Interviewer: The target is an MmcQ-like protein from the Bacteroidota/Chlorobiota group.

Target sequence: MTLEDLRRFALSLPDTSEDMPFGPDILALRLHGKIFMLINLDVMPLRINLKCNPTRAVELRALYPQVTPGWHMNKKHWNSVTELELLPRGLVRSLICHSYNCVLSSLPMKERKSLYPVEESYTGGKSW

Starting minibinder: PTELEYRLGISTPPERRAQFEKYLGGIERWLDEAIKNGTLTPAVAKDIINLAESVLDMLPEEFQDPIKEVIKELREIKSKL

The predicted pose of the binder on its target:
């Protein structure tokens, strides 16, 4: 996935926006003001940060060298992902959806009342 | 840097320090500009709080205190608006 592919997919999810609150080198994708994806623009290959269920995060890091802890040692819920072209088809999209859902579940009930979790559609070659 | 050096704050990897400085700097810039321009409304304060809470969620505990203080200040300001 290219930068434009990442942007377009993330912005297709309900109630999302993008901005650069940390300067020109980091693109932030937000749901109701909360970050669900950061894209580091000053590195090649691209590096993204995504929120993840802690059990799934450990599994992904064990399976894929491209997936590492967001801050090494102390973040169970955030992964850093790079070399996206080396990951299975659809996995990156499913991880973006998973992060969106993690952030949605963290919102106060008032703020999420019209939103439902999005489909995280990755089963490695099944009907997805 | 070793695990011990990291935990004690003696040696923070340059990448992590730079990321922390970008996050804190971004939050502080938004707050400072809103105060300077007289645009710190309850809605703007909430938006800055939302950003800061996302950053807090991403940072290890040892980096969290400066962000927590900004959130505390913003909540106090917001309560007076």
């Amino acid at each position: 996935m290219t930068l434009e592919d990442l942007r377009r997919f993330a912005l297709s999810l309900p109630d999302t926006s993008e901005d650069m609150p940390f300067g020109p080198d980091i693109l932030a994708l937000r749901l109701h003001g909360k970050i669900f994806m950061l894209i580091n623009l000053d590195v090649m290959p691209l590096r993204i940060n995504l929120k993840c269920n802690p059990t799934r995060a450990v599994e992904l890091r064990a399976l894929y060298p491209q997936v590492t802890p967001g801050w090494h040692m102390n973040k169970k819920h955030w992964n850093s992902v790079t070399e996206l072209e080396l990951l299975p088809r659809g996995l990156v999209r499913s991880l973006i959806c998973h992060s969106y859902n993690c952030v949605l579940s963290s919102l106060p009930m008032k703020e999420r009342k019209s939103l439902y979790p999005v489909e995280e559609s990755y089963t490695g070659g099944k009907s997805w | 840097p070793t695990e011990l050096e990291y935990r004690l704050g003696i040696s923070t990897p340059p990448e992590r320090r730079a990321q922390f400085e970008k996050y804190l700097g971004g939050i502080e810039r938004w707050l400072d500009e809103a105060i300077k321009n007289g645009t710190l409304t309850p809605a703007v304060a909430k938006d800055i709080i939302n950003l800061a809470e996302s950053v807090l969620d991403m940072l290890p505990e040892e980096f969290q205190d400066p962000i927590k203080e900004v959130i505390k200040e913003l909540r106090e300001i917001k309560s007076k608006l």

Designer: All structures and binding outcomes here are computed predictions, and none has been measured.

Interviewer: What happens when the binder takes E3D, E53Q and D57A?

Designer: A large predicted loss, with no reliable pose. In helix 3 of the starting binder, Glu53 forms a salt bridge with target Lys34, while Asp57 pairs with target Lys51 and hydrogen-bonds to target Trp78. Removing both negative charges beside those lysines may be the cause, since binder Glu3 has no lasting contact to lose.

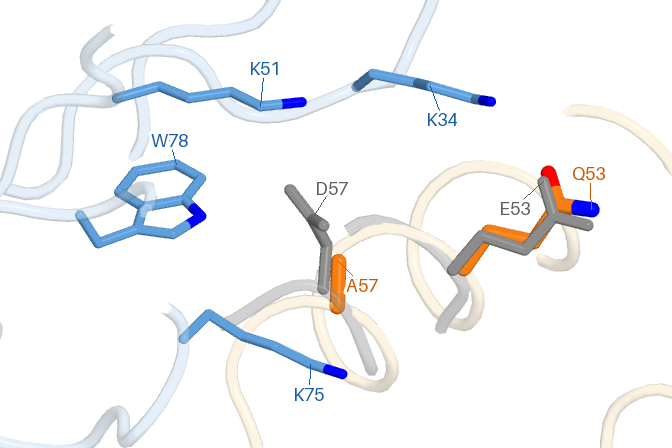
D57A and E53Q near target Lys34, Lys51 and Trp78, with old side chains gray, new ones orange and target residues blue. Throughout, dashed lines are the polar contacts of just the one model drawn; a bond that most other predictions lack is treated as absent in the text.

Interviewer: How about Y23K, L51E and E62T?

Designer: Predicted binding is far weaker, and again the pose is uncertain. Binder Tyr23, in helix 2, originally rests against target Phe22 and Leu38, and binder Leu51, in helix 3, against target Pro21, Phe22 and Ile35. Charged replacements probably suit this hydrophobic surface poorly. Binder Glu62 makes no persistent contact.

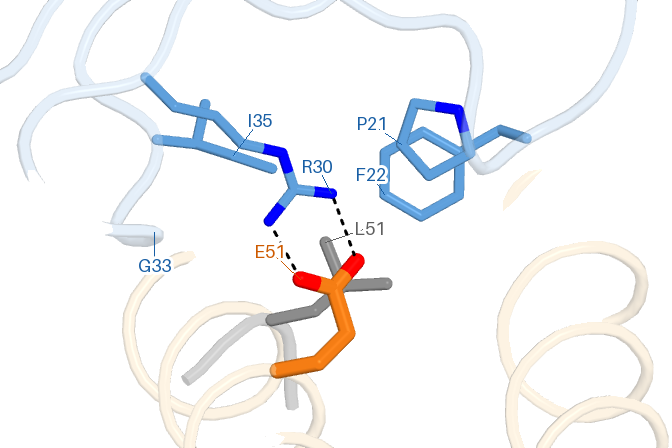
L51E beside target Pro21, Phe22 and Ile35.

Interviewer: And L51M with V55M?

Designer: That is a predicted loss. Both helix 3 methionines keep the old partners: target Pro21, Phe22 and Ile35 for position 51, and target Phe22 for position 55. The contacts don't explain the result, though flexible methionine may fit less snugly than a branched side chain.

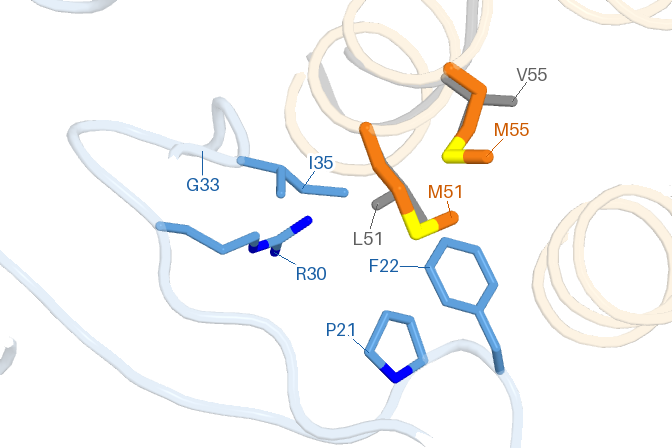
L51M and V55M with target Pro21, Phe22 and Ile35.

Interviewer: What do Y6L, F20L and P60I do?

Designer: They weaken predicted binding. Binder Pro60, in the loop after helix 3, lies against target Trp71, whereas isoleucine only grazes target Asn74. The leucines lose the faint contacts of binder Tyr6 with target His72 and binder Phe20 with target Trp71. The pose moves and picks up other contacts, which apparently don't make up for the reduced packing around that tryptophan.

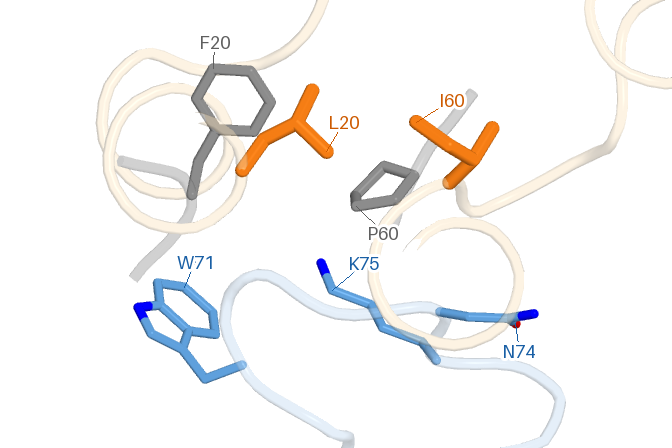
P60I and F20L near target Trp71 and Asn74.

Interviewer: What comes of S54Y, M58K and L59M?

Designer: A large predicted loss, without a dependable pose. Binder Ser54 originally hydrogen-bonds to the backbone of target Ile35, binder Met58 nestles against target Ile35, Leu38 and Trp78, and binder Leu59 meets target Trp71. Crowding from tyrosine or a buried charge from lysine could each be responsible.

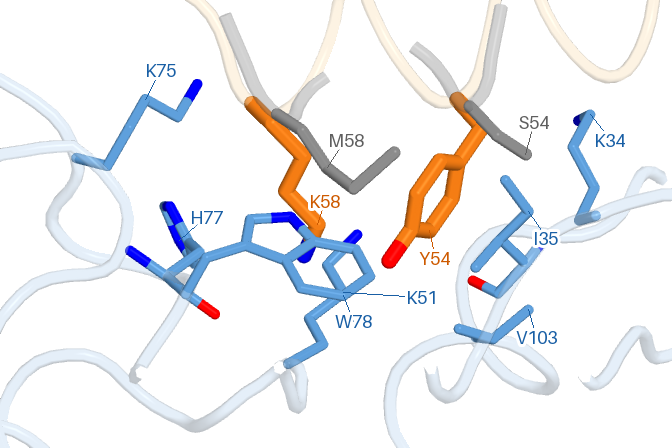
M58K and S54Y laid onto the earlier design's pose, near target Ile35 and Trp78.

Interviewer: How does the trial with D47E, L51M and E53G go?

Designer: Predicted binding is much weaker. Binder Gly53 loses the salt bridge and packing with target Lys34, and glycine may also loosen helix 3. Binder Met51 gives up target Ile35, although its backbone hydrogen-bonds to target Gly33. Position 47 only brushes target Arg30 and Gly33 either way. The starting design is still the current lead.

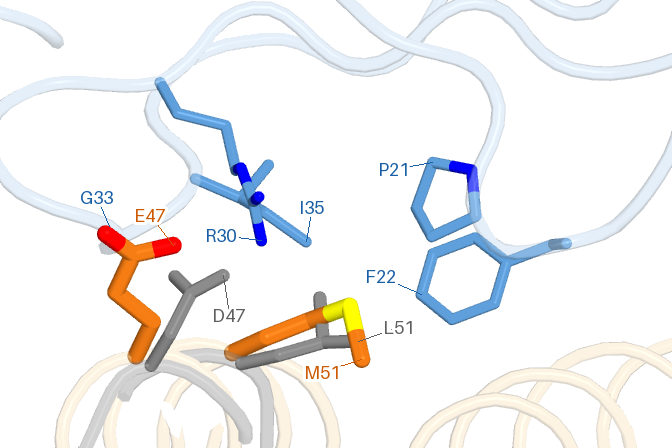
L51M and D47E near target Pro21, Phe22, Arg30, Gly33 and Ile35.

Interviewer: What about Q19M, K46Q and K68R?

Designer: A predicted gain, making this the current lead. In helix 2, binder Gln19 only skims target Asn40 and Trp71, while methionine settles against target His72, plausibly a good match for that ring. Binder Gln46 drops a salt bridge with target Glu111, and position 68 stays uninvolved. The pose also shifts, bringing binder Pro1 and Ser11 onto target Trp71 and giving binder Gly9 a backbone hydrogen bond to target Lys75. No single mutation can be credited.

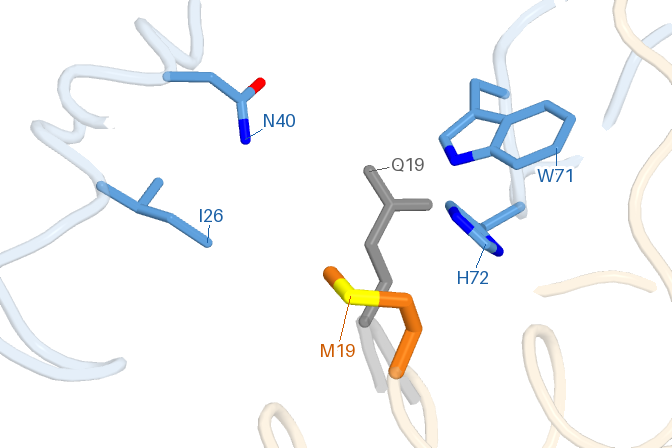
Q19M with target Asn40, Trp71 and His72.

Interviewer: On that background, what do R7S and E53D do?

Designer: Predicted binding is essentially unchanged, so neither is kept. Binder Arg7, in helix 1, loses its salt bridge with target Glu83, and the shorter binder Asp53 hardly reaches target Lys34. Both pairings look dispensable here, though position 53 does retain its negative charge.

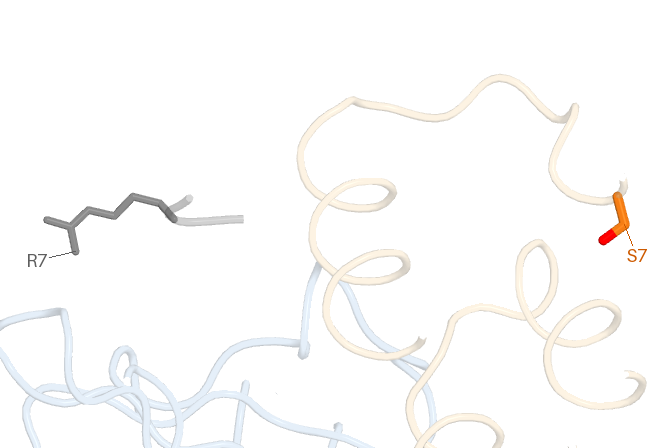
R7S with the old binder laid onto the new pose, and no target residue close enough to draw.

Interviewer: And G25A with W30R?

Designer: Predicted binding is stronger, and both join the current lead. Binder Trp30, in helix 2, makes only glancing contact with target Arg30. Arginine forms a salt bridge with target Asp19 and leans on target Pro21, despite the like charge of target Arg30 nearby. Binder Asp47 now pairs with that target arginine, and binder Met19 reaches target Trp71. The charge network may explain the gain, but binder Ala25, without a contact of its own, could help by steadying the helix.

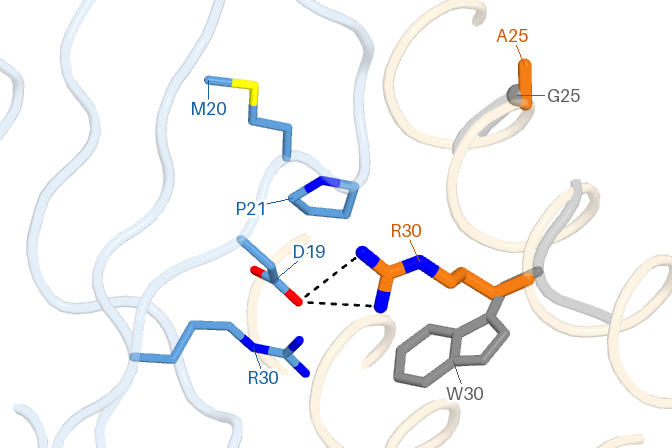
W30R and G25A near target Asp19, Pro21 and Arg30.

Interviewer: How do I10E and S54Y fare?

Designer: They bring a large predicted loss. Position 10, in the binder's loop after helix 1, loses its backbone hydrogen bond to target Trp71. Binder Tyr54 contacts target Phe22, Ile35, Leu38 and Trp78, but lacks serine's hydrogen bond to the Ile35 backbone. The pose shifts, and binder Pro1, Tyr6 and Arg7 lose contacts. Perhaps the bulky ring pushes the binder out of place.

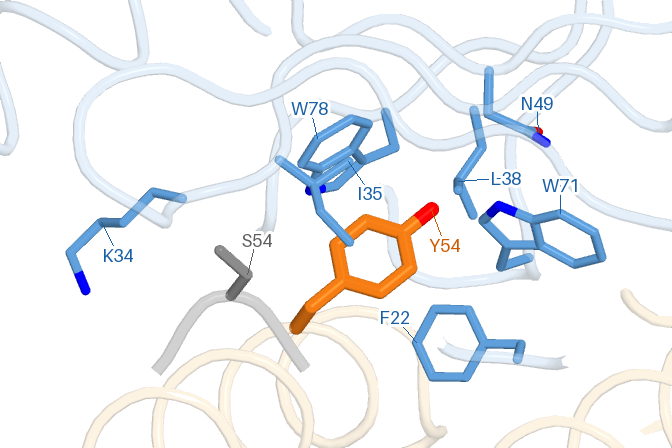
S54Y among target Phe22, Ile35, Leu38 and Trp78.

Interviewer: What follows from K22H and R30N?

Designer: Weaker predicted binding. In helix 2, binder His22 keeps lysine's contacts with target Phe22, but loses target Ile26 and the salt bridge to target Asp25. Binder Asn30 trades the salt bridge with target Asp19 for a hydrogen bond to the backbone of target Pro21. Binder Ile10 and Ser11 also lose hydrogen bonds to target Trp71. This acidic edge of the target seems to prefer positive partners.

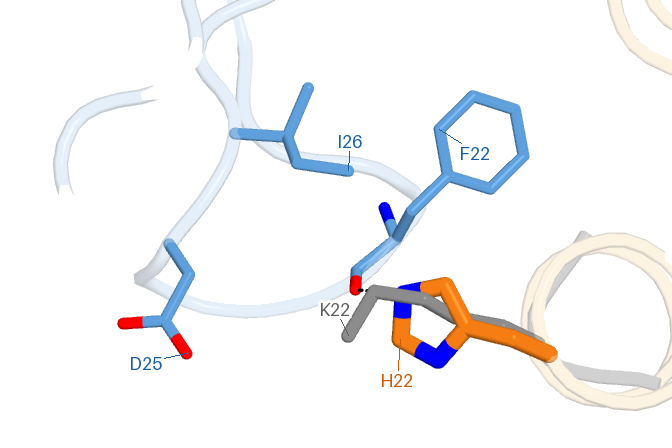
K22H beside target Phe22, Asp25 and Ile26.

Interviewer: What about M19Q and I67M?

Designer: The pair gives a predicted loss. Binder Gln19 still meets target His72 but no longer target Trp71, while position 67, in helix 4, has no stable target contact either way. That supports methionine at 19, although an effect of Met67 on the binder's fold can't be excluded.

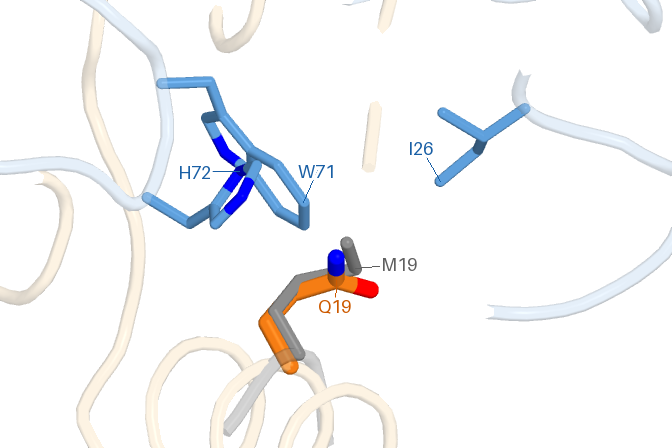
M19Q with target Trp71 and His72.

Interviewer: And M19A, R30E and L59A?

Designer: Predicted binding is far weaker. Binder Glu30 puts a negative charge beside target Asp19, probably turning attraction into repulsion. Binder Ala19 keeps target His72 but loses target Trp71, as do binder Ile10, Ser11 and Glu15. Position 59 makes only marginal contact before and after.

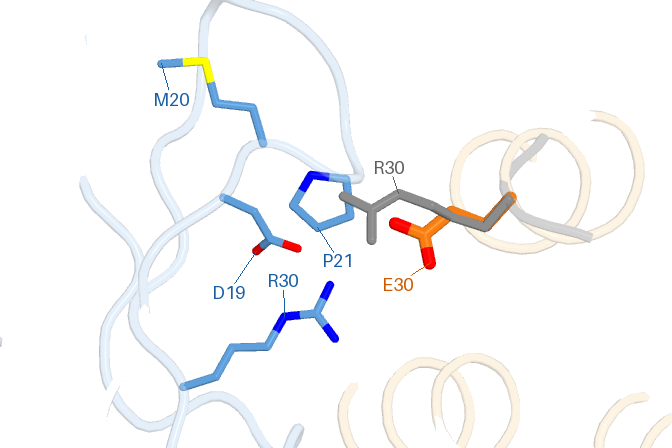
R30E near target Asp19, Pro21 and Arg30.

Interviewer: What is the effect of L8Q with R29F?

Designer: There is no appreciable predicted change, and the current lead stays. Position 8, in helix 1, just brushes target Pro69 with either side chain. Binder Phe29 loses arginine's hydrogen bond to the backbone of target Pro21, which apparently contributes little.

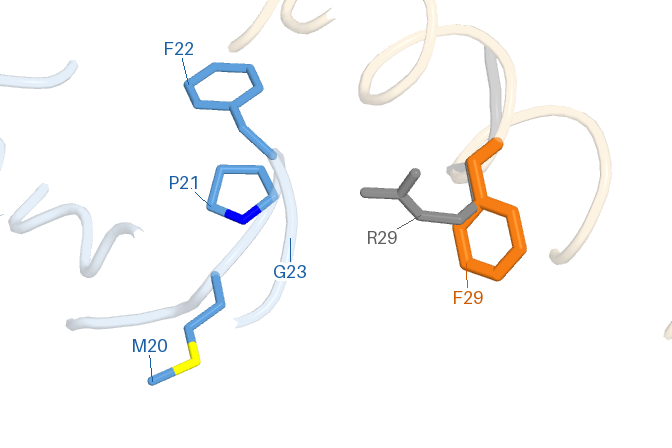
R29F near target Pro21 and Phe22.

Interviewer: How about R7T and L51H?

Designer: The predicted loss is large. Binder His51 keeps leucine's neighbours, target Pro21, Phe22 and Arg30, and even adds a hydrogen bond to that arginine. Binder Thr7 loses target Glu83, while binder Tyr6 and Ser11 lose target Arg47 and Trp71, respectively. Since R7S was tolerated earlier, I suspect the histidine, whose polar ring may fit this site poorly.

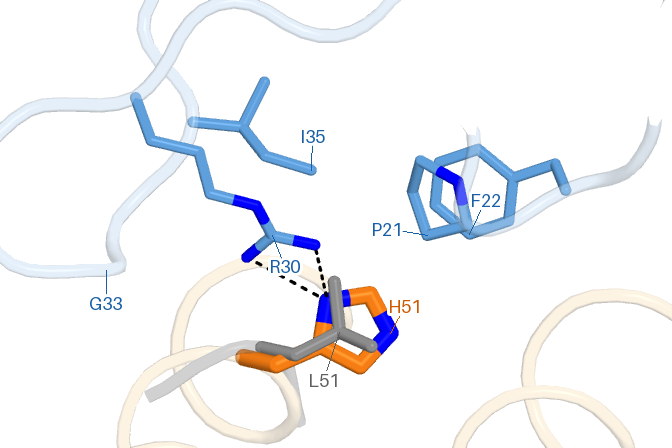
L51H with target Pro21, Phe22 and Arg30.

Interviewer: What happens with D57M and P60L?

Designer: Predicted binding is much weaker, and no trustworthy pose emerges. In the current lead, binder Asp57 pairs with target Lys51 and has a backbone hydrogen bond with target Trp78, while binder Pro60 sits against target His72 and Met73. Losing the charge or proline's rigidity could matter, and this trial can't separate them.

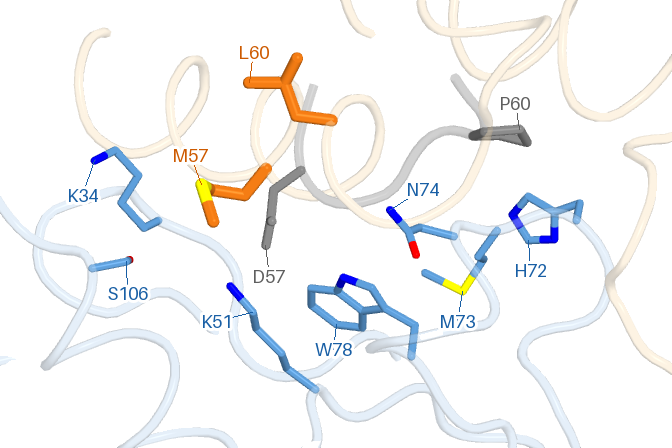
D57M and P60L laid onto the earlier design's pose, near target Lys51, His72, Met73 and Trp78.

Interviewer: And P1S with L51M?

Designer: Together they cause a large predicted loss. At the binder's N-terminus, Ser1 loses proline's contact with target Trp71. Binder Met51 keeps target Pro21 and Phe22 but loses target Arg30. The pose shifts, breaking hydrogen bonds from binder Ile10 and Ser11 to target Trp71 and placing binder Arg16 near the like-charged target Arg47. Either mutation might trigger that movement.

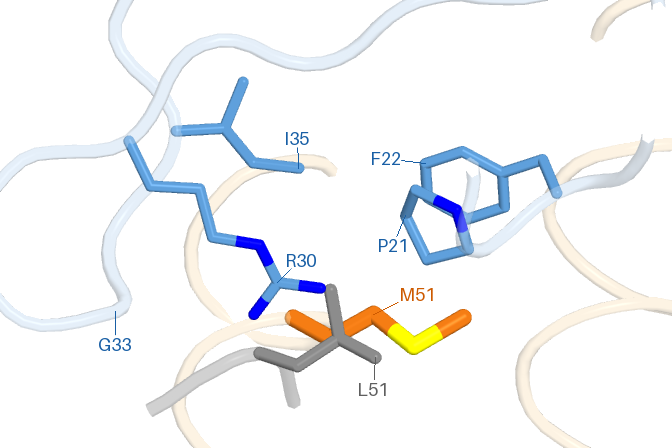
L51M near target Pro21, Phe22 and Arg30.

Interviewer: What do E5A and Q64H do?

Designer: They strengthen predicted binding and enter the current lead. Position 5, in helix 1, skims target Trp71 both before and after, and position 64, in helix 4, loses a faint contact with target Asn74. These contacts don't account for the gain.

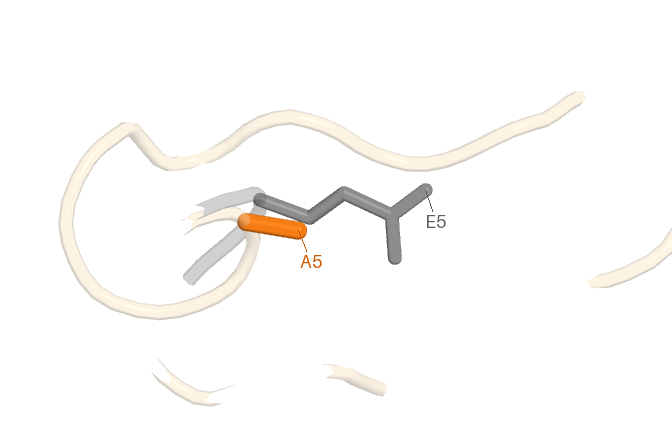
E5A, with no target residue close enough to draw.

Interviewer: How does S11A with K22E turn out?

Designer: It is a large predicted loss. Binder Ala11 loses serine's packing and its hydrogen bond to the backbone of target Trp71. Binder Glu22 only grazes target Phe22 and Ile26, lacking lysine's hydrogen bond to the Phe22 backbone and its salt bridge with target Asp25, which it may repel. Binder Pro1, Glu3 and Tyr6 lose contacts too.

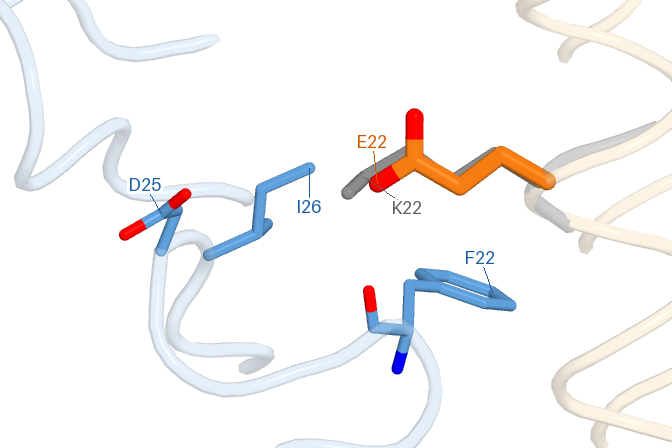
K22E beside target Phe22, Asp25 and Ile26.

Interviewer: Which design is best overall?

Designer: The one carrying E5A, Q19M, G25A, W30R, K46Q, Q64H and K68R. It has a confidently modelled interface and a large predicted gain over the start.

Final sequence: PTELAYRLGISTPPERRAMFEKYLAGIERRLDEAIKNGTLTPAVAQDIINLAESVLDMLPEEFHDPIREVIKELREIKSKL

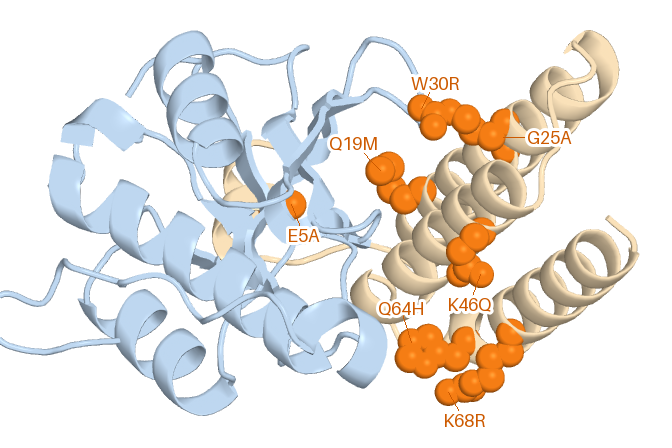
The whole final complex, with the target pale blue, the binder pale orange and side chains that differ from the start as orange spheres.

Interviewer: What does this target want from a binder?

Designer: The predictions favor nonpolar packing bordered by matched charges, although every trial combines mutations, so individual preferences are inferred. On binder helix 3, they favor Leu51 and Val55 against target Phe22, a small hydrogen-bonding Ser54 at target Ile35, hydrophobic Met58 by target Leu38 and Trp78, and acidic Asp57 facing target Lys51.

On helix 2, they favor aromatic Tyr23 against target Phe22, and positive Lys22 and Arg30 opposite target Asp25 and Asp19. Around target Trp71 and His72, they favor the binder's Met19, Pro1 and Pro60 for packing, with Ile10 and Ser11 supplying hydrogen bonds.

They disfavor acids at binder positions 22 and 30, tyrosine at 54, lysine at 23 or 58, and removing the charge at 57. Every design replacing binder Leu51, whether with methionine, histidine or glutamate, shows a predicted loss. Binder positions 7, 8 and 29 look more forgiving, and 53 tolerates a shorter acid.